Biochemist: A lone phenylalanine sits among the arginines and small hydrophobic residues of a helical site on our target, an ANR family transcriptional regulator from Vibrio. The binder is an antibody Fv.

The target sequence is: MINQESPRYQSRAESARKQEINGQFELAFVSWSAAAESALCGQNRHWAQARADHCRAKIATQRRAQEMQEVVHV

The starting design is: VH: QVQLVQSGAEVKKPGASVKVSCKASGYSINDFLIHWVRQAPGQRLEWMGWILPILDITKYSQKFQGRVTITRDTSASTAYMELSSLRSEDTAVYYCAGNGNPLFYLEPMKYWGQGTLVTVSS VL: DIQMTQSPSTLSASVGDRVTITCRASQSIGFSLAWYQQKPGKAPKLLIYDASSLQSGVPSRFSGSGSGTEFTLTISSLQPDDFATYYCQQGNYNSSTFGQGTKVEIK

In silico complex, binder last:
């Protein structure tokens, strides 16, 4: 079997991969979360959720860095 | 039962701004990805943008980029859409819509607010 | 942005007719297509999601098909309650686009 996964998962995961590579972690989080819900394969669902969690952590880091920058520019 | 309840109709002059609210009841707004969609009289539905309130993530339609701001107040379970530099062609019914999926914030737009008429006239 | 084109713009049909509305995307959207019904003065109502999945509470005379760039909404036997405007909508979580609508007039 070459591919048992849903086309919806594949499309969403590809978008998420591109967004993540480009540093667009907010959009990537949304795309990975949607991919996880669409996954038919348990391995793919867990992978997409792990990537979504990674993107969420990156978002938090970016926002903390931005907040420190704003305090310096008072 | 999930309801999205919007603020009342508004009349504005050209150049002003309008801010429409969308309050979720039955679910926390953090359970939604909230879209804003407008419809001018006799015209198609036009997507303006969305917000994911739990993380304050927004995406805007390119047409409205620079004029629209979508925000939220999680303690009030409310999303807001503000459209600035109003023109007569912005006269429309403005809707908020979402899916209410407690696990993920997916399309489609299952739940719709009642709509808010914004009239822009001089 | 992905363009969504519906046809026809207006359709006149009699009760009992089979009605087909088409929606074309400017690039592949996989199965990420929804169909909505809107009656005058009301918010849109979701009929079909994921191209072919019937939303709970929607009559079985409504069906959707297609993938990629070409999609159809079919009403197998038009009823008086089906007089409305129908919209397709593509939406991944990056953006969303509606078709221009198809007004179904019962005559």
């Amino acid at each position: 079997m070459i591919n048992q996964e849903s086309p919806r998962y594949q499309s969403r995961a590809e978008s998420a991969r591109k967004q993540e590579i480009n540093g667009q972690f907010e959009l990537a989080f949304v795309s990975w979360s949607a991919a996880a819900e669409s996954a038919l394969c348990g391995q793919n669902r867990h992978w997409a959720q792990a990537r979504a969690d990674h993107c969420r952590a990156k978002i938090a880091t970016q926002r903390r860095a931005q907040e420190m920058q704003e305090v310096v520019h008072v | 039962q999930v309801q999205l309840v919007q603020s009342g109709a508004e009349v504005k002059k050209p150049g002003a701004s309008v801010k429409v609210s969308c309050k979720a009841s039955g679910y926390s707004i953090n359970d939604f990805l909230i879209h804003w969609v407008r419809q001018a009289p006799g015209q198609r539905l036009e997507w303006m943008g969305w917000i994911l309130p739990i993380l304050d993530i927004t995406k805007y339609s390119q047409k409205f980029q620079g004029r629209v701001t979508i925000t939220r107040d999680t303690s009030a379970s409310t999303a807001y859409m503000e459209l600035s530099s109003l023109r007569s062609e912005d006269t429309a019914v403005y809707y908020c819509a979402g899916n209410g999926n407690p696990l993920f914030y997916l399309e489609p737009m299952k739940y719709w607010g009642q709509g808010t008429l914004v009239t822009v006239s001089s | 942005d992905i363009q969504m084109t519906q046809s026809p713009s207006t359709l006149s049909a009699s009760v009992g007719d089979r009605v087909t509305i088409t929606c074309r995307a400017s690039q592949s959207i996989g199965f990420s297509l929804a169909w909505y019904q809107q009656k005058p003065g009301k918010a849109p109502k979701l009929l079909i999601y994921d191209a072919s999945s019937l939303q709970s509470g929607v009559p079985s005379r409504f069906s959707g098909s297609g993938s990629g760039t070409e999609f159809t909404l079919t009403i197998s036997s038009l009823q008086p309650d089906d007089f409305a405007t129908y919209y397709c909508q593509q939406g991944n979580y990056n953006s969303s686009t509606f078709g221009q609508g198809t007004k179904v007039e019962i005559k």

Structural biologist: All structures and outcomes here are computed predictions, untested by experiment. H: and L: mark the binder's heavy and light chains, and unprefixed residues are the target's. Numbering is sequential along each chain.

Biochemist: In round one, how does predicted affinity change with H:W50->M and H:D56->G?

Structural biologist: It falls sharply, so the start remains the running best. In CDR-H2, H:W50 lies against L27 and V30, and H:D56 has a backbone hydrogen bond with R63. The variant cannot be placed reliably. Losing the broad ring or loosening the loop could each be responsible.

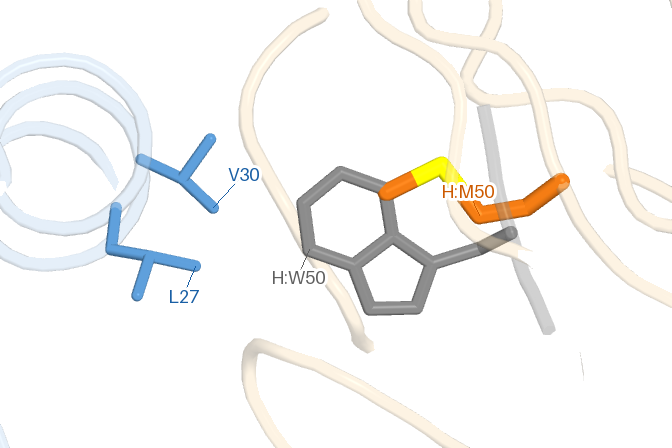
H:W50->M beside L27 and V30, with the old side chain gray, the new one orange and target residues blue. The close-ups each come from a single predicted structure, whose polar contacts are dashed; a bond that most other predictions lack is treated as absent in the text.

Biochemist: Would H:Y105->L make the binder better?

Structural biologist: Probably, yes, and it becomes the running best. The CDR-H3 tyrosine has no consistent contact, whereas leucine makes a backbone hydrogen bond with E37, and H:I57 now reaches V30. The smaller side chain may let the loop settle closer.

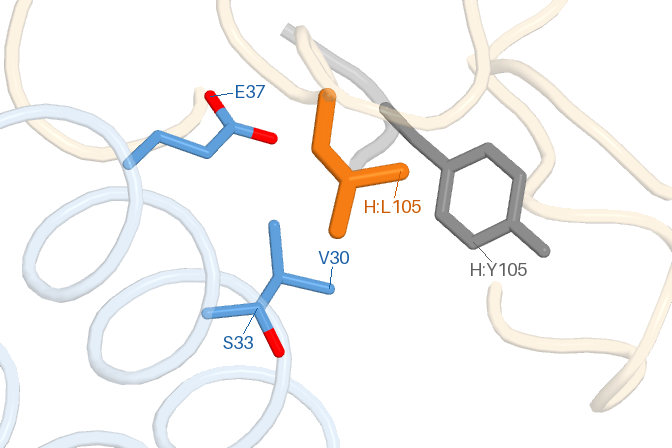
H:Y105->L with V30, S33 and E37.

Biochemist: Is H:D56->G with H:E107->L a favourable change?

Structural biologist: No, it is predicted to be very unfavourable, and is dropped. Beforehand, H:D56 bonds with R63, while H:E107 in CDR-H3 forms a salt bridge with R8 but sits near the like-charged E37. Afterwards no dependable binding arrangement emerges. The glycine, shared with round one, is a suspect, but is never tried alone.

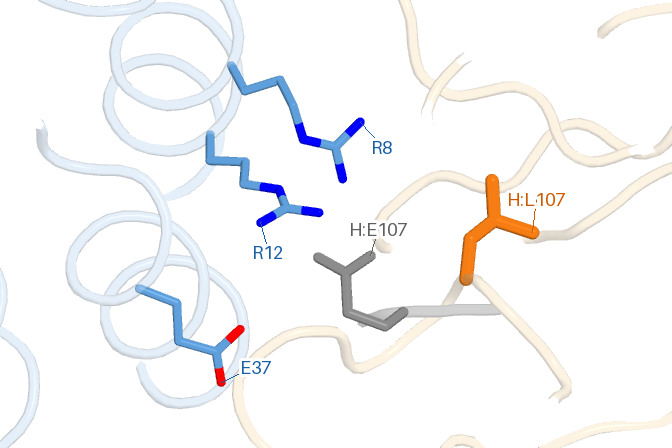
H:E107->L laid onto the earlier pose, near R8, R12 and E37.

Biochemist: What consequence does L:G91->Y have?

Structural biologist: Predicted binding becomes stronger, and the substitution is kept. This CDR-L3 position goes from no stable contact to a backbone hydrogen bond with R12. H:L106 gains one too, H:L105 meets V30 and H:F104 meets E37, though L:D50 loses its packing against R8. Tyrosine may brace the neighbouring loops where glycine leaves them slack.

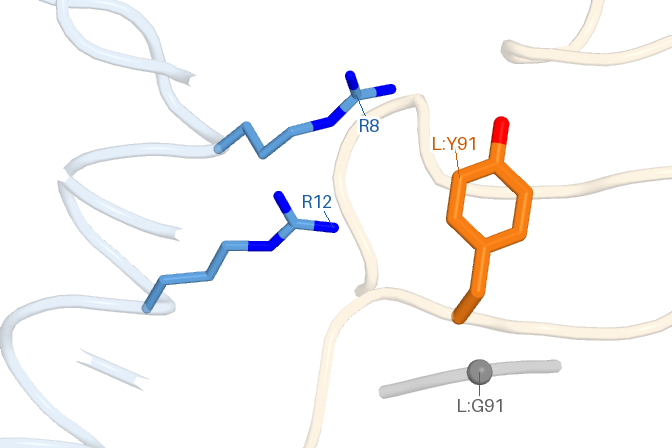
L:G91->Y with R8 and R12.

Biochemist: Is the variant with H:F104->G and L:F31->D a stronger binder?

Structural biologist: Yes, it is modelled as stronger and becomes the running best. In CDR-L1, the phenylalanine only grazes R8, while aspartate forms a salt bridge with it. In CDR-H3, glycine gives up the ring's contact with E37. Pairing opposite charges plausibly helps, but neither substitution can be credited separately.

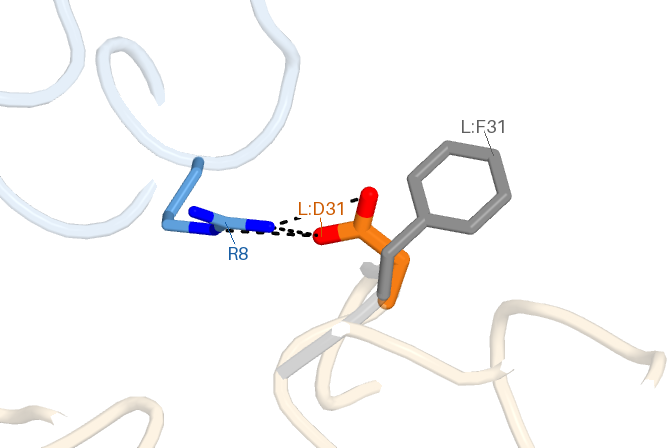
L:F31->D beside R8.

Biochemist: Describe the change in predicted affinity from H:L106->G.

Structural biologist: It falls steeply, so leucine stays. It nestles against R12, V30 and A34 and has a backbone hydrogen bond with R12. Glycine merely brushes R12 and A34, and the light chain loses contacts with R8 and L27. Removing the side chain probably leaves a hydrophobic hollow unfilled.

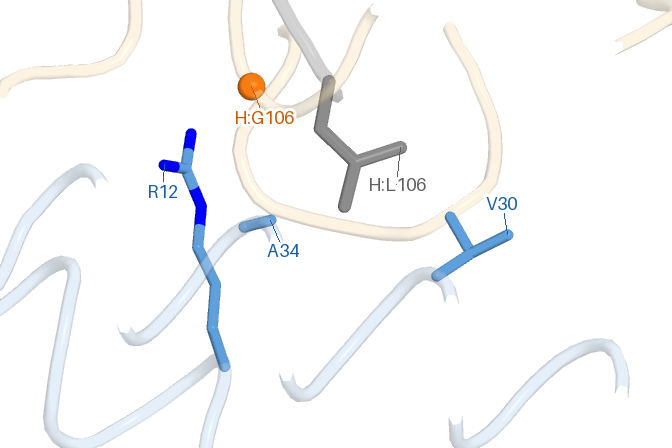
H:L106->G with R12, V30 and A34.

Biochemist: Would H:K59->W improve the binder?

Structural biologist: Probably not; it looks unchanged, and lysine stays. Either residue at this CDR-H2 position rests against L27, but with the new tryptophan, H:W50 loses its own L27 contact. The added bulk seems only to redistribute the packing.

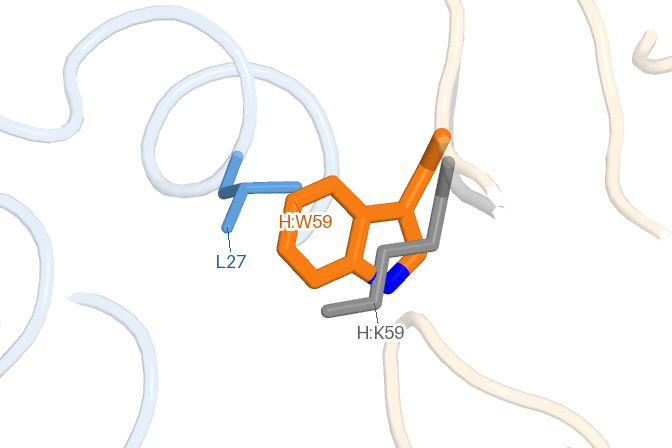
H:K59->W beside L27.

Biochemist: Could you say whether L:Y91->N is favourable?

Structural biologist: It is strongly unfavourable in the prediction, so tyrosine remains. Tyrosine makes its backbone bond with R12, while the asparagine variant finds no convincing position on the target. Asparagine has the same backbone atoms, so I infer that the ring supports the loop's shape.

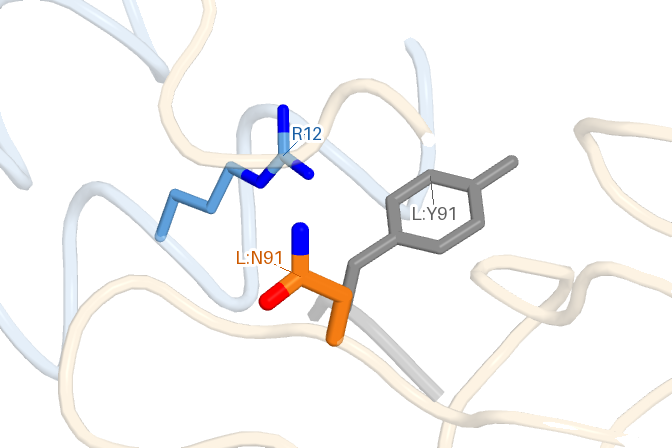
L:Y91->N laid onto the earlier pose, beside R12.

Biochemist: What does L:Y91->W do to binding?

Structural biologist: Computed binding becomes much weaker, and the running best stands. The arrangement that includes the R12 bond gives way to an uncertain one. An aromatic ring apparently isn't enough. Tyrosine's size or hydroxyl may matter, but the contacts don't say which.

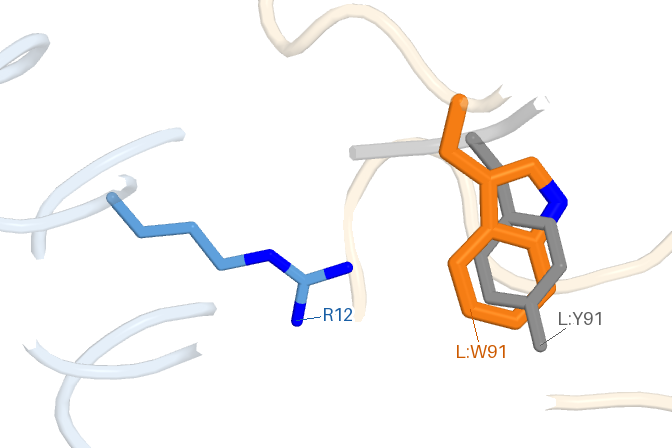
L:Y91->W laid onto the earlier pose, beside R12.

Biochemist: Do L:S32->D and L:N94->L together give a stronger binder?

Structural biologist: No, it is predicted to be weaker, and neither is kept. In CDR-L1, aspartate replaces serine's hydrogen bond to R8 with salt bridges to R8 and R12. In CDR-L3, leucine keeps L27 and adds V30, but forfeits asparagine's hydrogen bonds to Q19 and S31. H:L106 also loses V30, and L:N92 its backbone bond with R12. Those losses may outweigh the new charge pairs.

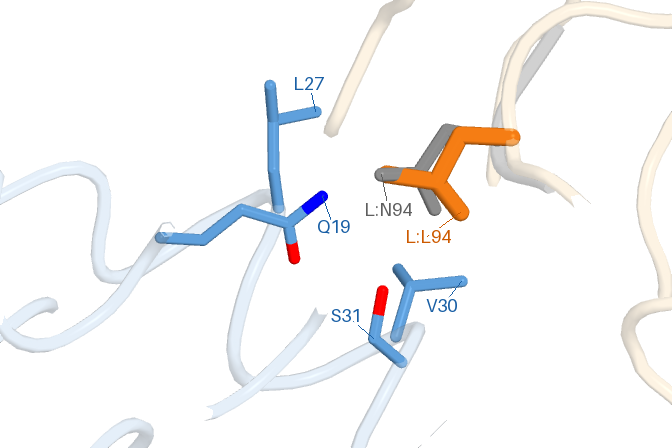
L:N94->L with Q19, L27, V30 and S31.

Biochemist: How does predicted affinity respond to H:E107->R?

Structural biologist: It holds steady, so glutamate stays. By this round the glutamate has no persistent target contact. Arginine forms a salt bridge with E37, but H:I57 loses V30 and L:S32 loses its bond to R8, which may cancel the gain.

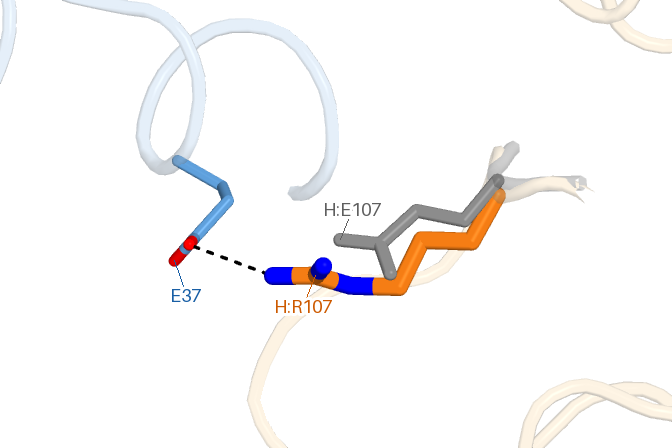
H:E107->R beside E37.

Biochemist: Would L:S32->D alone make the binder better?

Structural biologist: Probably not; it looks worse, and serine is retained. Salt bridges to R8 and R12 again replace the hydrogen bond to R8. However, L:Y91 and L:N92 lose their backbone bonds with R12, and L:N94 slips off L27. Aspartate may draw R12 away from its CDR-L3 partners.

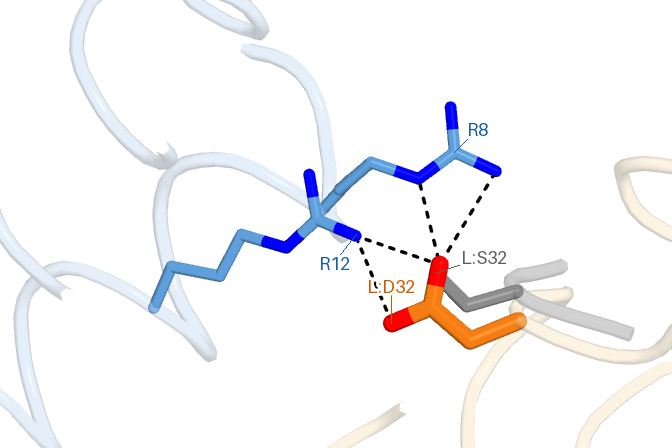
L:S32->D with R8 and R12.

Biochemist: Is combining L:D31->E and L:N92->S favourable?

Structural biologist: No, the prediction is unfavourable, and both are discarded. The longer glutamate only skims R8, losing aspartate's salt bridge. Serine preserves asparagine's hydrogen bond to S11 but not its backbone bond with R12. H:E107 gains salt bridges to R8 and R12, apparently without compensating. Either substitution could carry the cost.

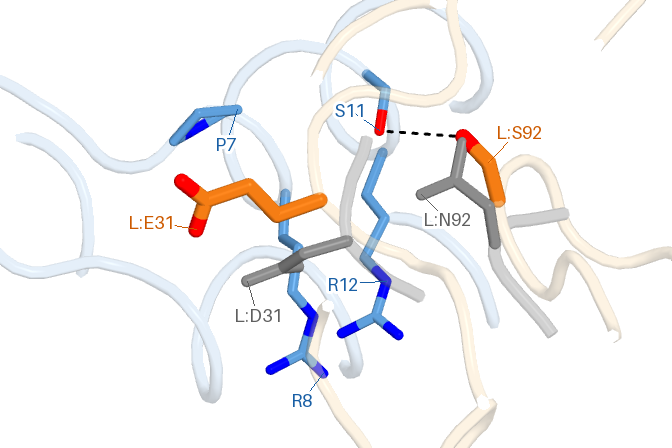
L:N92->S and L:D31->E with P7, R8, S11 and R12.

Biochemist: What is the consequence of H:L106->V?

Structural biologist: Modelled binding becomes far weaker, so leucine stays. Valine sustains none of its contacts with R12, V30 and A34. Although hydrophobic, it is shorter and branches closer to the backbone. Together with the glycine result, this suggests that the position needs leucine's reach.

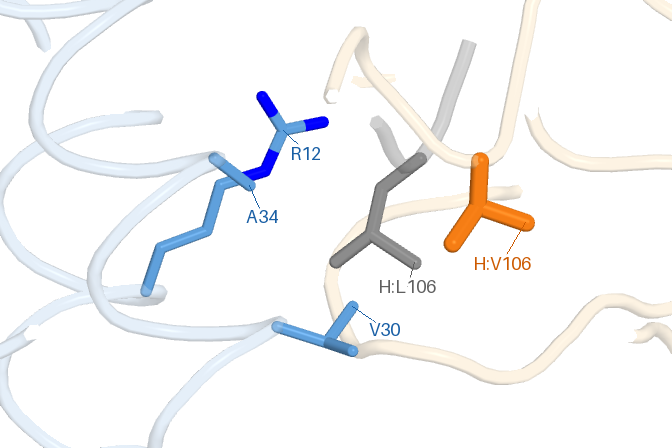
H:L106->V with R12, V30 and A34.

Biochemist: Is the H:L52->V variant a stronger binder?

Structural biologist: No, it is expected to be much weaker, and is set aside. This CDR-H2 leucine leans on F29, the site's phenylalanine. With valine, the complex has no trustworthy geometry. Perhaps the shorter side chain cannot reach the ring.

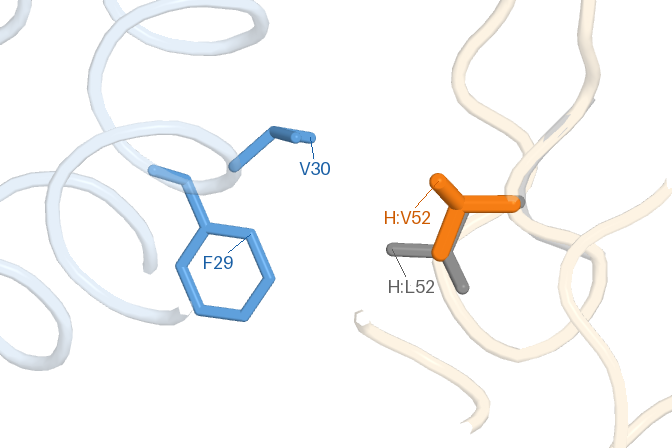
H:L52->V laid onto the earlier pose, near F29 and V30.

Biochemist: What happens to predicted affinity with H:D56->A and H:L105->I?

Structural biologist: It stays about level, and neither is adopted. Alanine loses the backbone bond with R63 and scarcely contacts it. Isoleucine extends the packing from V30 to S33 and A34. Elsewhere, L:D31 gains a backbone bond with R8, H:W50 loses L27, and H:E107 nears E37. The gains and losses may balance.

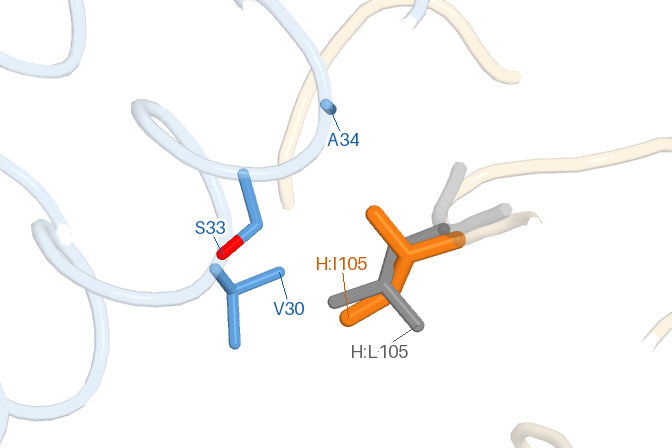
H:L105->I with V30, S33 and A34.

Biochemist: Which design is best overall?

Structural biologist: The one from round five, carrying H:Y105->L, L:G91->Y, H:F104->G and L:F31->D. It is predicted to bind far better than the start, with a confidently modelled interface.

Its sequence is: VH: QVQLVQSGAEVKKPGASVKVSCKASGYSINDFLIHWVRQAPGQRLEWMGWILPILDITKYSQKFQGRVTITRDTSASTAYMELSSLRSEDTAVYYCAGNGNPLGLLEPMKYWGQGTLVTVSS VL: DIQMTQSPSTLSASVGDRVTITCRASQSIGDSLAWYQQKPGKAPKLLIYDASSLQSGVPSRFSGSGSGTEFTLTISSLQPDDFATYYCQQYNYNSSTFGQGTKVEIK

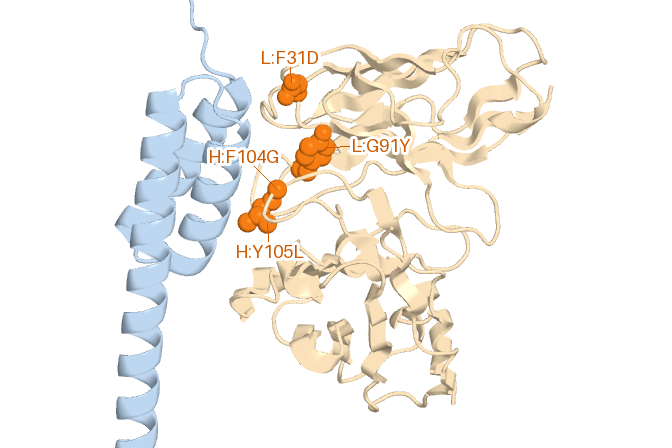
The whole final complex, with the target pale blue, the binder pale orange and side chains that differ from the start as orange spheres.

Biochemist: What does this target want from a binder?

Structural biologist: The predictions favour hydrophobic side chains long enough to cover L27, F29, V30 and A34. H:L106 and H:L52 are the clearest cases, supported by H:W50, H:L55, H:I57 and H:L105.

Around the arginines, they favour precisely placed polar groups. R8 takes the short acids L:D31 and L:D50 and the neutral L:S32. R12 takes backbone bonds with H:L106, L:Y91 and L:N92, and R63 with H:L55 and H:D56. The amide of L:N94 serves Q19 and S31.

They disfavour shortening H:L52 or H:L106, replacing L:Y91 with asparagine or tryptophan, and putting aspartate at L:S32, while glycine at H:D56 remains suspect. Extra bulk or a new salt bridge brings no predicted benefit in the rounds where it displaces the contacts that neighbouring residues make in this final interface.